# Mutations in an antibody Fv modelled against a bacterial YwbE family protein

The starting design was an antibody Fv, comprising heavy (HC) and light (LC) variable domains, positioned against a bacterial YwbE family protein. All structures and effects were computed, not determined by experiment.

Target: MKNEYRKNIKPGMEVEIVLKKDQATGKLTNGIVKAILTSSLHHSRGIKVKLDDGQVGRVQKILTDEIGNPLED

Starting design: VH: EVQLVESGGGLVRPGRSLRLSCTVSGFTISDDGVSWVRQAPGKGLEWISFIGSHKGVVTKEYAASVKGRFTISRDDSKNIAYLQMNSLKTEDTAVYYCTRDEILTDYDTIWSRIEVWGQGTTVTVSS VL: DIQMTQSPSSLSASVGDRVTITCRTSQDIKDDLAWYQQKPGKAPKLLIFDADDLHTGVPSRFSGSGSGTVFTLTISSLQPEDFAAYYCQQYDRFPLTFGQGTRLEIK

Predicted complex (target, then binder):
Amino acid sequence: MKNEYRKNIKPGMEVEIVLKKDQATGKLTNGIVKAILTSSLHHSRGIKVKLDDGQVGRVQKILTDEIGNPLED
Amino acid sequence: EVQLVESGGGLVRPGRSLRLSCTVSGFTISDDGVSWVRQAPGKGLEWISFIGSHKGVVTKEYAASVKGRFTISRDDSKNIAYLQMNSLKTEDTAVYYCTRDEILTDYDTIWSRIEVWGQGTTVTVSS
Amino acid sequence: DIQMTQSPSSLSASVGDRVTITCRTSQDIKDDLAWYQQKPGKAPKLLIFDADDLHTGVPSRFSGSGSGTVFTLTISSLQPEDFAAYYCQQYDRFPLTFGQGTRLEIK
Repeated sequence: MKNEYRKNIKPGMEVEIVLKKDQATGKLTNGIVKAILTSSLHHSRGIKVKLDDGQVGRVQKILTDEIGNPLED
Repeated sequence: EVQLVESGGGLVRPGRSLRLSCTVSGFTISDDGVSWVRQAPGKGLEWISFIGSHKGVVTKEYAASVKGRFTISRDDSKNIAYLQMNSLKTEDTAVYYCTRDEILTDYDTIWSRIEVWGQGTTVTVSS
Repeated sequence: DIQMTQSPSSLSASVGDRVTITCRTSQDIKDDLAWYQQKPGKAPKLLIFDADDLHTGVPSRFSGSGSGTVFTLTISSLQPEDFAAYYCQQYDRFPLTFGQGTRLEIK
């Protein structure tokens, strides 16, 4: 899954993340990646990021490529 | 490179005060969190205090063992954190580490993750 | 406050062995768990965060697993430099709390 690999996520991409408080429900939060917090190249629960608004969570879906174009899949 | 250097430790008598300093480099102290963690001789690790900011609001936290006696603070212009330790007890004898913490939030709640440790400074409280 | 209990408190193993250290928590901490290594006379060093995320520069023989209330640190092939104390620590909520530590001795 693309969201499990650090190389696929860059600052500026639009993503859907799961916040810590929403892990039980799976509710997703949209935002723009500001920083990558996962150190490993791969993480089975998704790469952890900090969004521009400061929120932190694991990426569940990548909505754009690294230059901002929407992804079709 | 992130570095933290503790200073100000020493030998003091019970009831006296000490101020520890944590000089940081490689990051801006106002952008991240700082904790103090101590380790008594032959014992495990005990987190004792945290200072950090989120959305311009400074948050301070204390372990129950030091609350009311210890005060954490920082000087953002000097990139130094402080731990003011008043009313010292023999139980406060330990190596004191400062740490760089990543500040985490889900908008409603702040927490932190300790990432980098200093080398420690020794405080001995003895008659 | 969240109590953290490590098992075993100490163990001895040989170079090349696979060792496992367990950390149990009194409340659900999701995956907000870190493992630290501390060698005698040194500051602790972060090994693993978020339960199973290997910190930069840490050898791949170290791994973590678990979520909720039970977590493990595994060393897949023990090396002489792995003689140390190991601590789990939760950061789901303040106050941050550590396990009591596990002393690993190399035979």

Numbering is sequential along each chain, and binder residues are marked HC or LC. CDR-H3 lay along the target's strands, with HC T105 pairing backbone to backbone with target V56 and HC E102 forming a salt bridge with target K50. Light-chain aspartates met the basic target residues K20, R45, K48 and R58, while CDR-L2 also hydrogen-bonded to the target loop carrying S39, S40 and H43.

## Round 1: HC Y107H

The takeaway for HC Y107H was that predicted binding deteriorated. The tyrosine had rested against target Q55, whereas the variant could not be placed reliably. The smaller, more polar ring may have covered this surface less well.

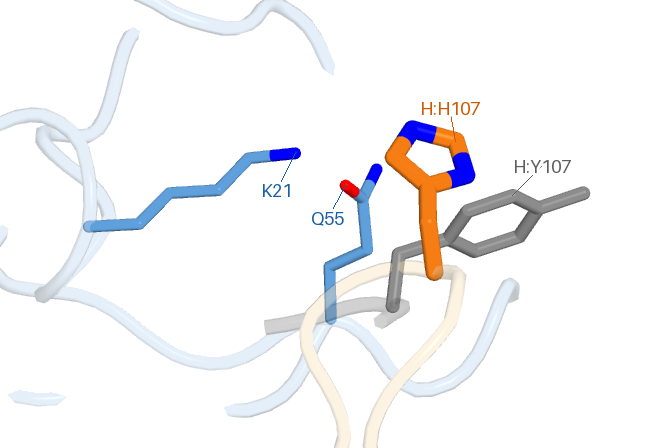
HC Y107H near target K21 and Q55, with the old side chain gray, the new one orange and target residues blue. Here and below, any dashes link polar atoms that lie close in one sampled model; the discussion ignores those that don't recur across predictions.

## Round 2: LC F49M

The framework mutation LC F49M made little difference to modelled complex formation and was not retained. Methionine lay against target S39 as phenylalanine had, suggesting that aromaticity was dispensable. Elsewhere, HC Y107 shifted from target Q55 to L19 and K21, and HC D108 lost its salt bridge with target K21.

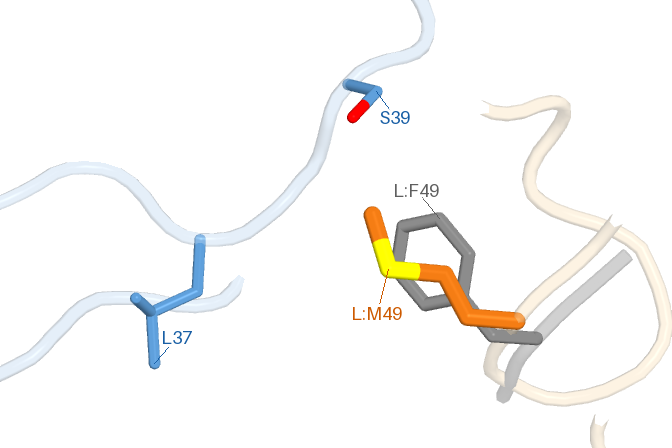
LC F49M with target L37 and S39.

## Round 3: HC R113F

For HC R113F, predicted binding was lower. This CDR-H3 arginine had sat near the like-charged target K48, so removing its charge might have relieved repulsion. The variant had no dependable pose, however, and the contacts did not explain the loss.

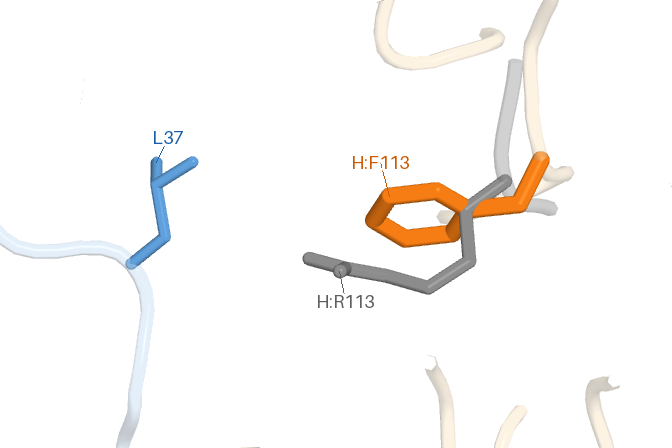
HC R113F beside target L37.

## Round 4: LC D53E

LC D53E seemed to diminish predicted affinity. The CDR-L2 aspartate had touched target T38 and H43 and hydrogen-bonded to target S39 and S40. Glutamate left the placement uncertain, perhaps because its extra methylene carried the carboxylate beyond these closely spaced partners.

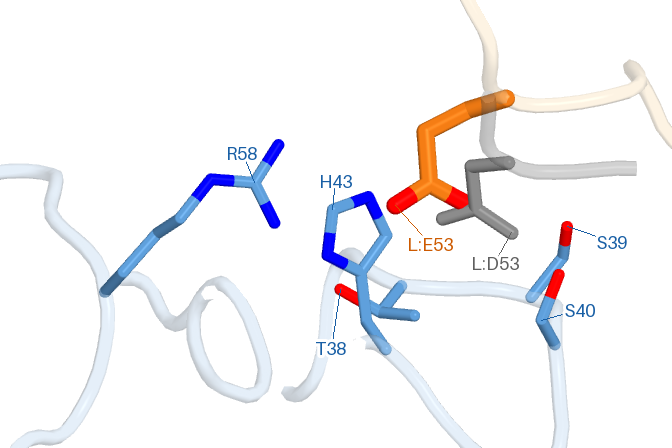
LC D53E among target T38, S39, S40, H43 and R58.

## Round 5: HC W111Y

On its own, HC W111Y appeared to disfavor modelled binding. The CDR-H3 tryptophan had leaned on target K20, and no reliable arrangement emerged with tyrosine. The broader indole probably covered the lysine's aliphatic stem better.

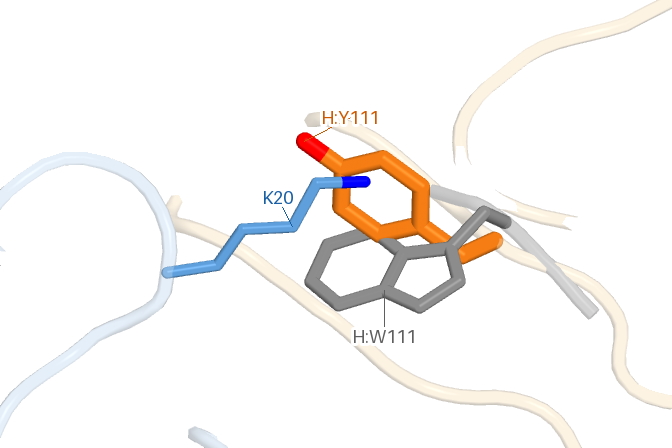
HC W111Y beside target K20, overlaid on the earlier design's pose.

## Round 6: HC K55Y and LC A51G

With HC K55Y and LC A51G, predicted binding held steady. In CDR-H2, tyrosine turned a glancing contact with target D53 into a hydrogen bond to its backbone, while LC position 51 made no lasting contact before or after. Contacts lost by LC K30 and LC T56 may have offset that bond. The starting design remained the current lead.

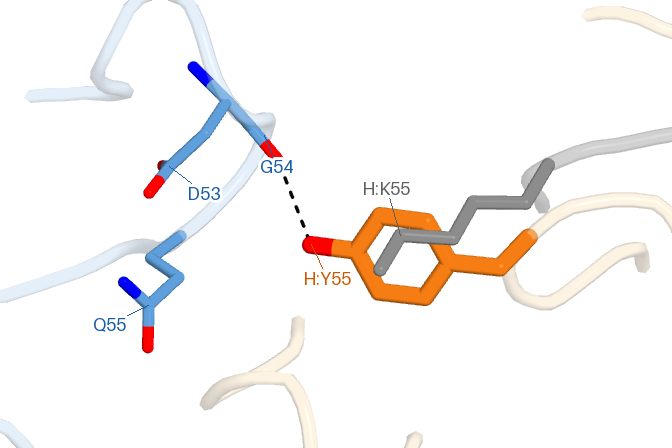
HC K55Y with target D53, G54 and Q55.

## Round 7: LC D32E

LC D32E brought a gain in modelled complex formation and gave the new current lead. The CDR-L1 aspartate had formed a salt bridge with target K20. Glutamate instead lay against that lysine and paired with target K48, its extra length apparently letting it engage both.

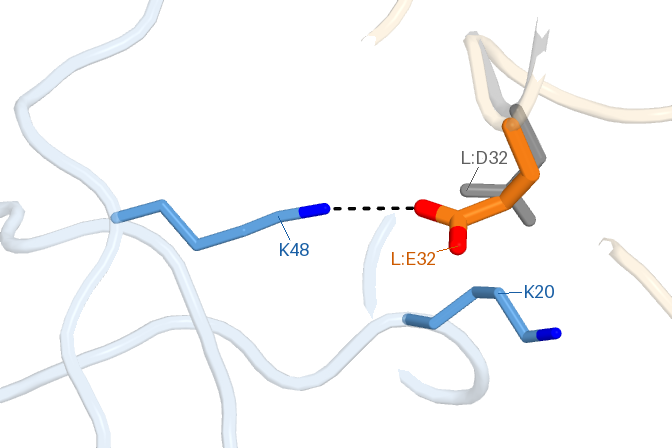
LC D32E with target K20 and K48.

## Round 8: HC T105A

For HC T105A, predicted binding was much higher, and the mutation was carried forward. Alanine gave up threonine's contact with target G54 but kept the backbone pairing with target V56. HC E102 now touched target L37, and LC E32 added a salt bridge with target K20. A smaller side chain may have let CDR-H3 settle more comfortably against the strand.

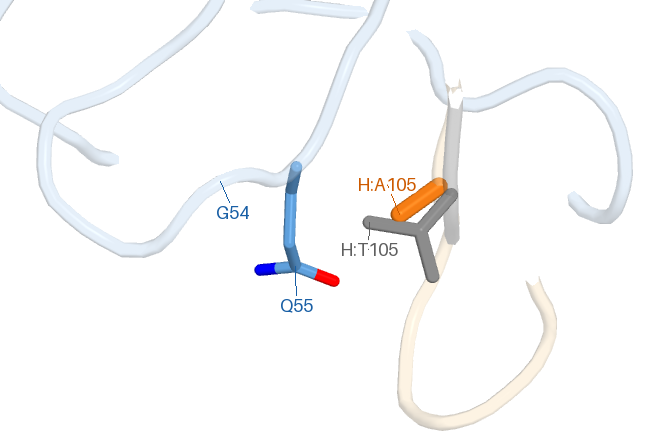
HC T105A beside target G54 and Q55.

## Round 9: HC A105W and LC E32D

Together, HC A105W and LC E32D sharply diminished predicted affinity. No trustworthy pose remained. Tryptophan may have crowded the backbone pairing with target V56, and the shorter acid may have fallen short of target K48, but their contributions could not be separated.

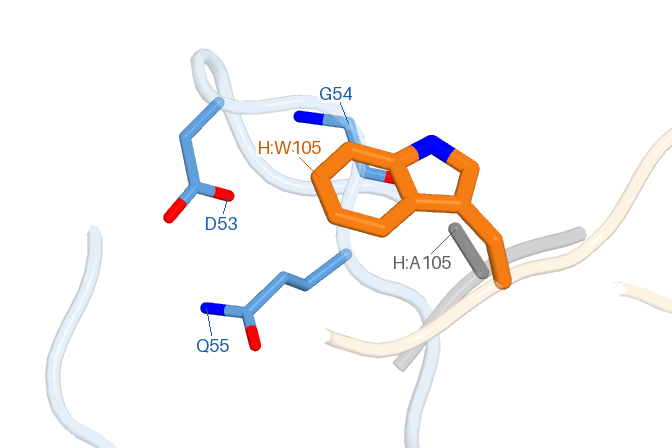
HC A105W with target D53, G54 and Q55.

## Round 10: LC D31E and LC E32W

As a pair, LC D31E and LC E32W strongly disfavored modelled binding. LC E31 kept the salt bridges with target R45 and R58 and also reached target K48 and Q23. LC W32 touched target K20 and K48 without compensating their charges, and LC D50 lost its pairing with target R58. The lost salt bridges may have outweighed the additions, though neither mutation was tested alone.

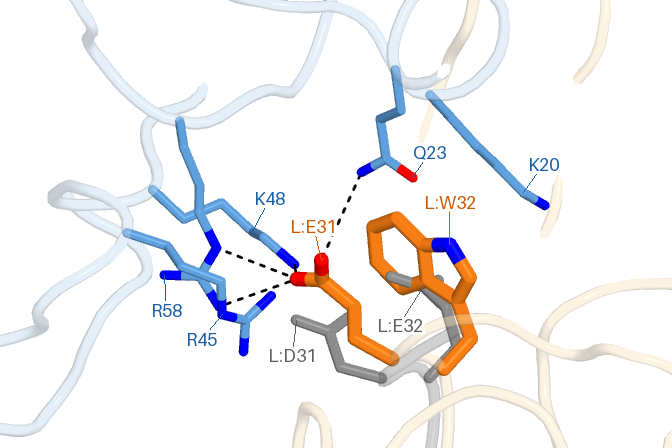
LC D31E and LC E32W among target K20, Q23, R45, K48 and R58.

## Round 11: LC D31H

Predicted binding improved with LC D31H, which joined the current lead. Histidine rested against target R45, replacing salt bridges with target R45 and R58, while LC E32 lost its salt bridge with target K20. These contacts did not readily explain the gain, although thinning a crowded cluster of acids may have helped.

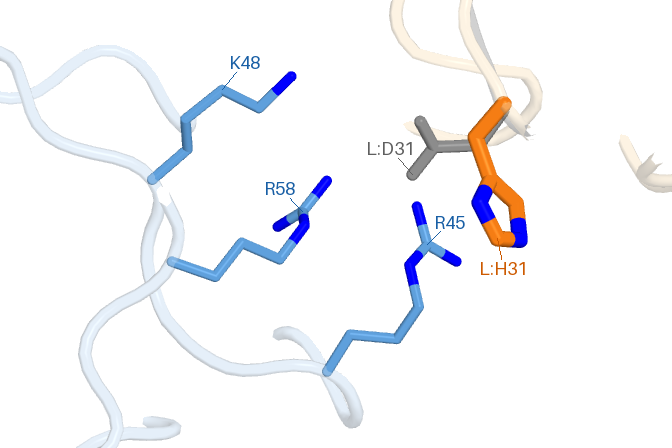
LC D31H with target R45, K48 and R58.

## Round 12: HC D106G and HC T109I

The consequence of HC D106G with HC T109I was a large loss in modelled complex formation. The aspartate had touched target L19 and held target K21 through packing, a hydrogen bond and a salt bridge, while the threonine had hydrogen-bonded to the same lysine. The variant's position was unresolved, possibly reflecting lost anchoring and a more flexible CDR-H3.

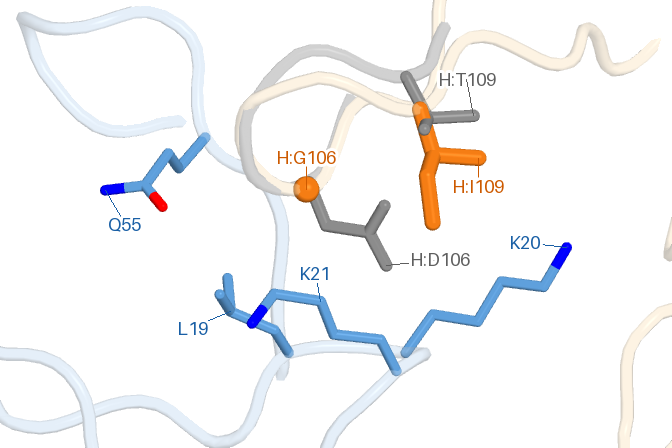
HC D106G and HC T109I with target L19, K20, K21 and Q55.

## Round 13: LC E32R

For LC E32R, predicted binding was far lower. Glutamate had lain against target K20 and paired with target K48. Arginine yielded no credible pose, plausibly because both lysines repelled it.

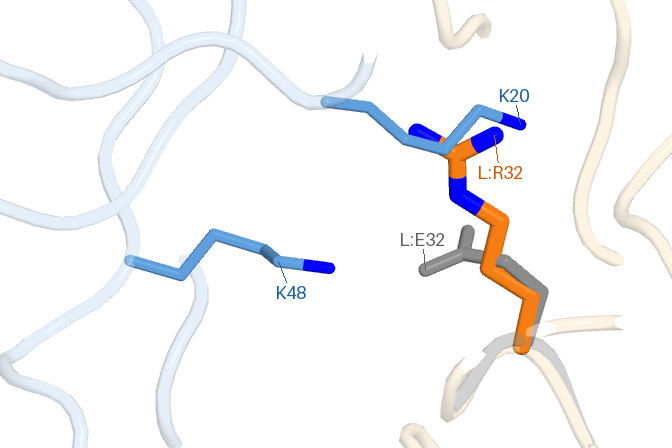
LC E32R with target K20 and K48, overlaid on the earlier design's pose.

## Round 14: LC D52R

LC D52R seemed to reduce computed affinity severely. The CDR-L2 aspartate had hydrogen-bonded to target H43 and formed a salt bridge with target R45. The variant could not be positioned with confidence, consistent with repulsion between the arginines.

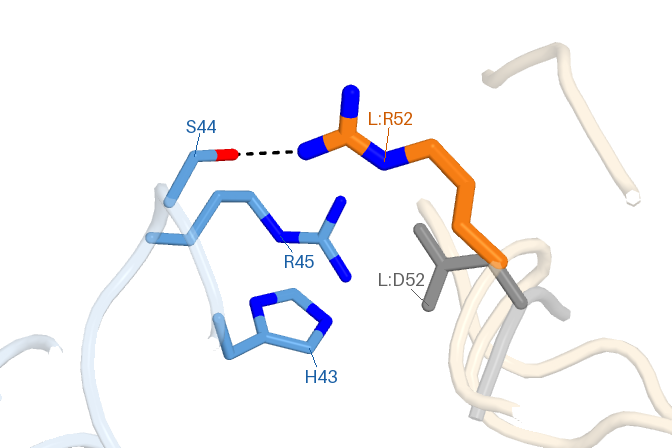
LC D52R beside target H43, S44 and R45.

## Round 15: HC I103Y

Taken alone, HC I103Y strongly disfavored predicted binding. Isoleucine had engaged target K50 through a backbone hydrogen bond, which tyrosine could in principle preserve. The contacts therefore did not explain the variant's uncertain placement, although losing the branched side chain may have reshaped CDR-H3.

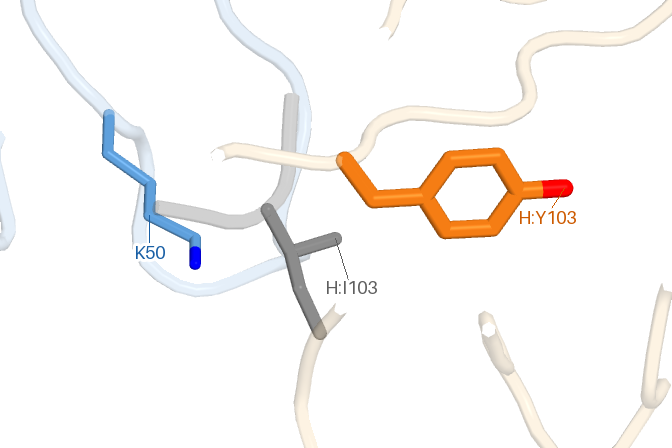
HC I103Y beside target K50.

## Round 16: LC D52T

With LC D52T, predicted binding deteriorated greatly. No well-defined complex emerged. Neutral threonine could not replace the salt bridge with target R45, suggesting that losing the acid was costly even without charge reversal.

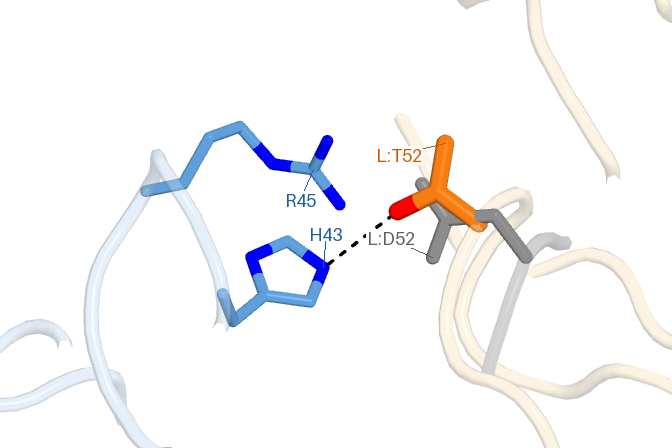
LC D52T with target H43 and R45.

## Round 17: HC D32Y and HC T109S

HC D32Y and HC T109S produced a gain in modelled complex formation, and both were retained. HC position 32, in CDR-H1, had no persistent target contact with either residue. Serine gave up threonine's hydrogen bond to target K21, and HC R113 again approached target K48. These changes did not account for the gain, and neither mutation could be credited individually.

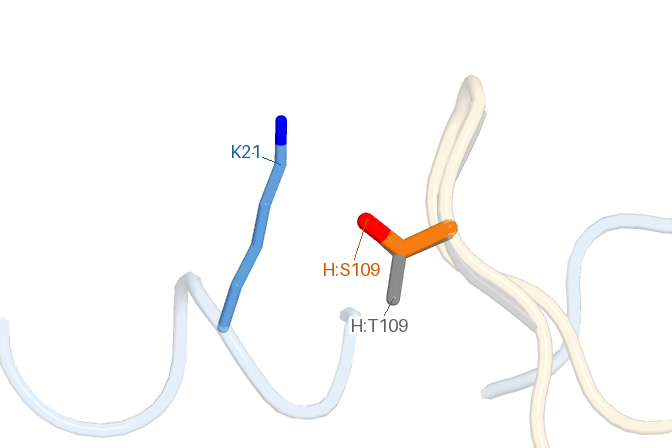
HC T109S beside target K21.

## Round 18: LC F49E and LC D52N

For LC F49E with LC D52N, predicted binding was much lower. Glutamate exchanged packing against target S39 for a hydrogen bond, while LC L54 and LC T56 lost their bonds to that serine. Asparagine kept the bond to target H43 but not the salt bridge with target R45. This fitted a need for negative charge at LC position 52, although LC F49E may also have contributed.

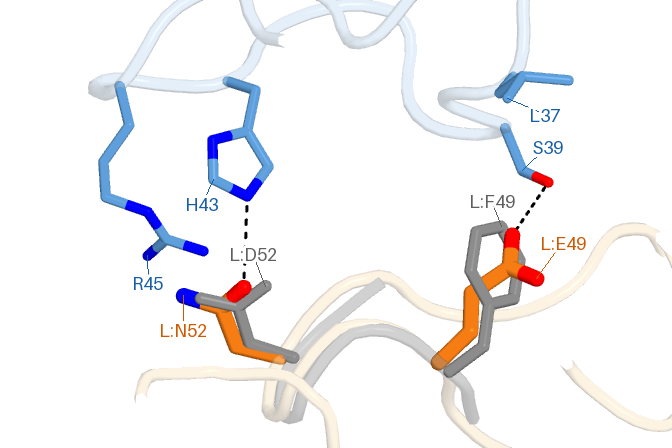
LC F49E and LC D52N with target L37, S39, H43 and R45.

## Final design: HC D32Y, T105A and T109S with LC D31H and D32E

The best design came from round 17. Its interface was modelled with confidence, and its predicted binding was far better than that of the starting design.

Final design: VH: EVQLVESGGGLVRPGRSLRLSCTVSGFTISDYGVSWVRQAPGKGLEWISFIGSHKGVVTKEYAASVKGRFTISRDDSKNIAYLQMNSLKTEDTAVYYCTRDEILADYDSIWSRIEVWGQGTTVTVSS VL: DIQMTQSPSSLSASVGDRVTITCRTSQDIKHELAWYQQKPGKAPKLLIFDADDLHTGVPSRFSGSGSGTVFTLTISSLQPEDFAAYYCQQYDRFPLTFGQGTRLEIK

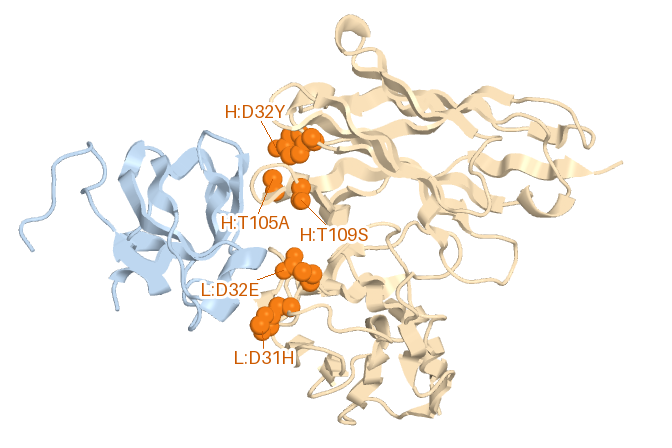
The whole final complex, with the target pale blue, the binder pale orange and side chains that differ from the start as orange spheres.

The predictions favored precisely placed acids against this basic site. LC E32 reached target K48, LC D52 paired with target R45, and the short LC D53 suited the target loop at S39 and S40. LC D50, LC D92 and HC E102 supplied further salt bridges but were never varied. More negative charge was not always preferred, since histidine outperformed aspartate at LC position 31.

In CDR-H3, the predictions favored a small residue at HC position 105, where the backbone paired with target V56, and retention of HC I103, HC Y107, HC W111, HC R113 and probably HC D106. They disfavored smaller rings at HC positions 107 and 111, aromatic replacements at HC positions 103 and 113, a longer acid at LC position 53, and removal or reversal of the charge at LC positions 32 and 52.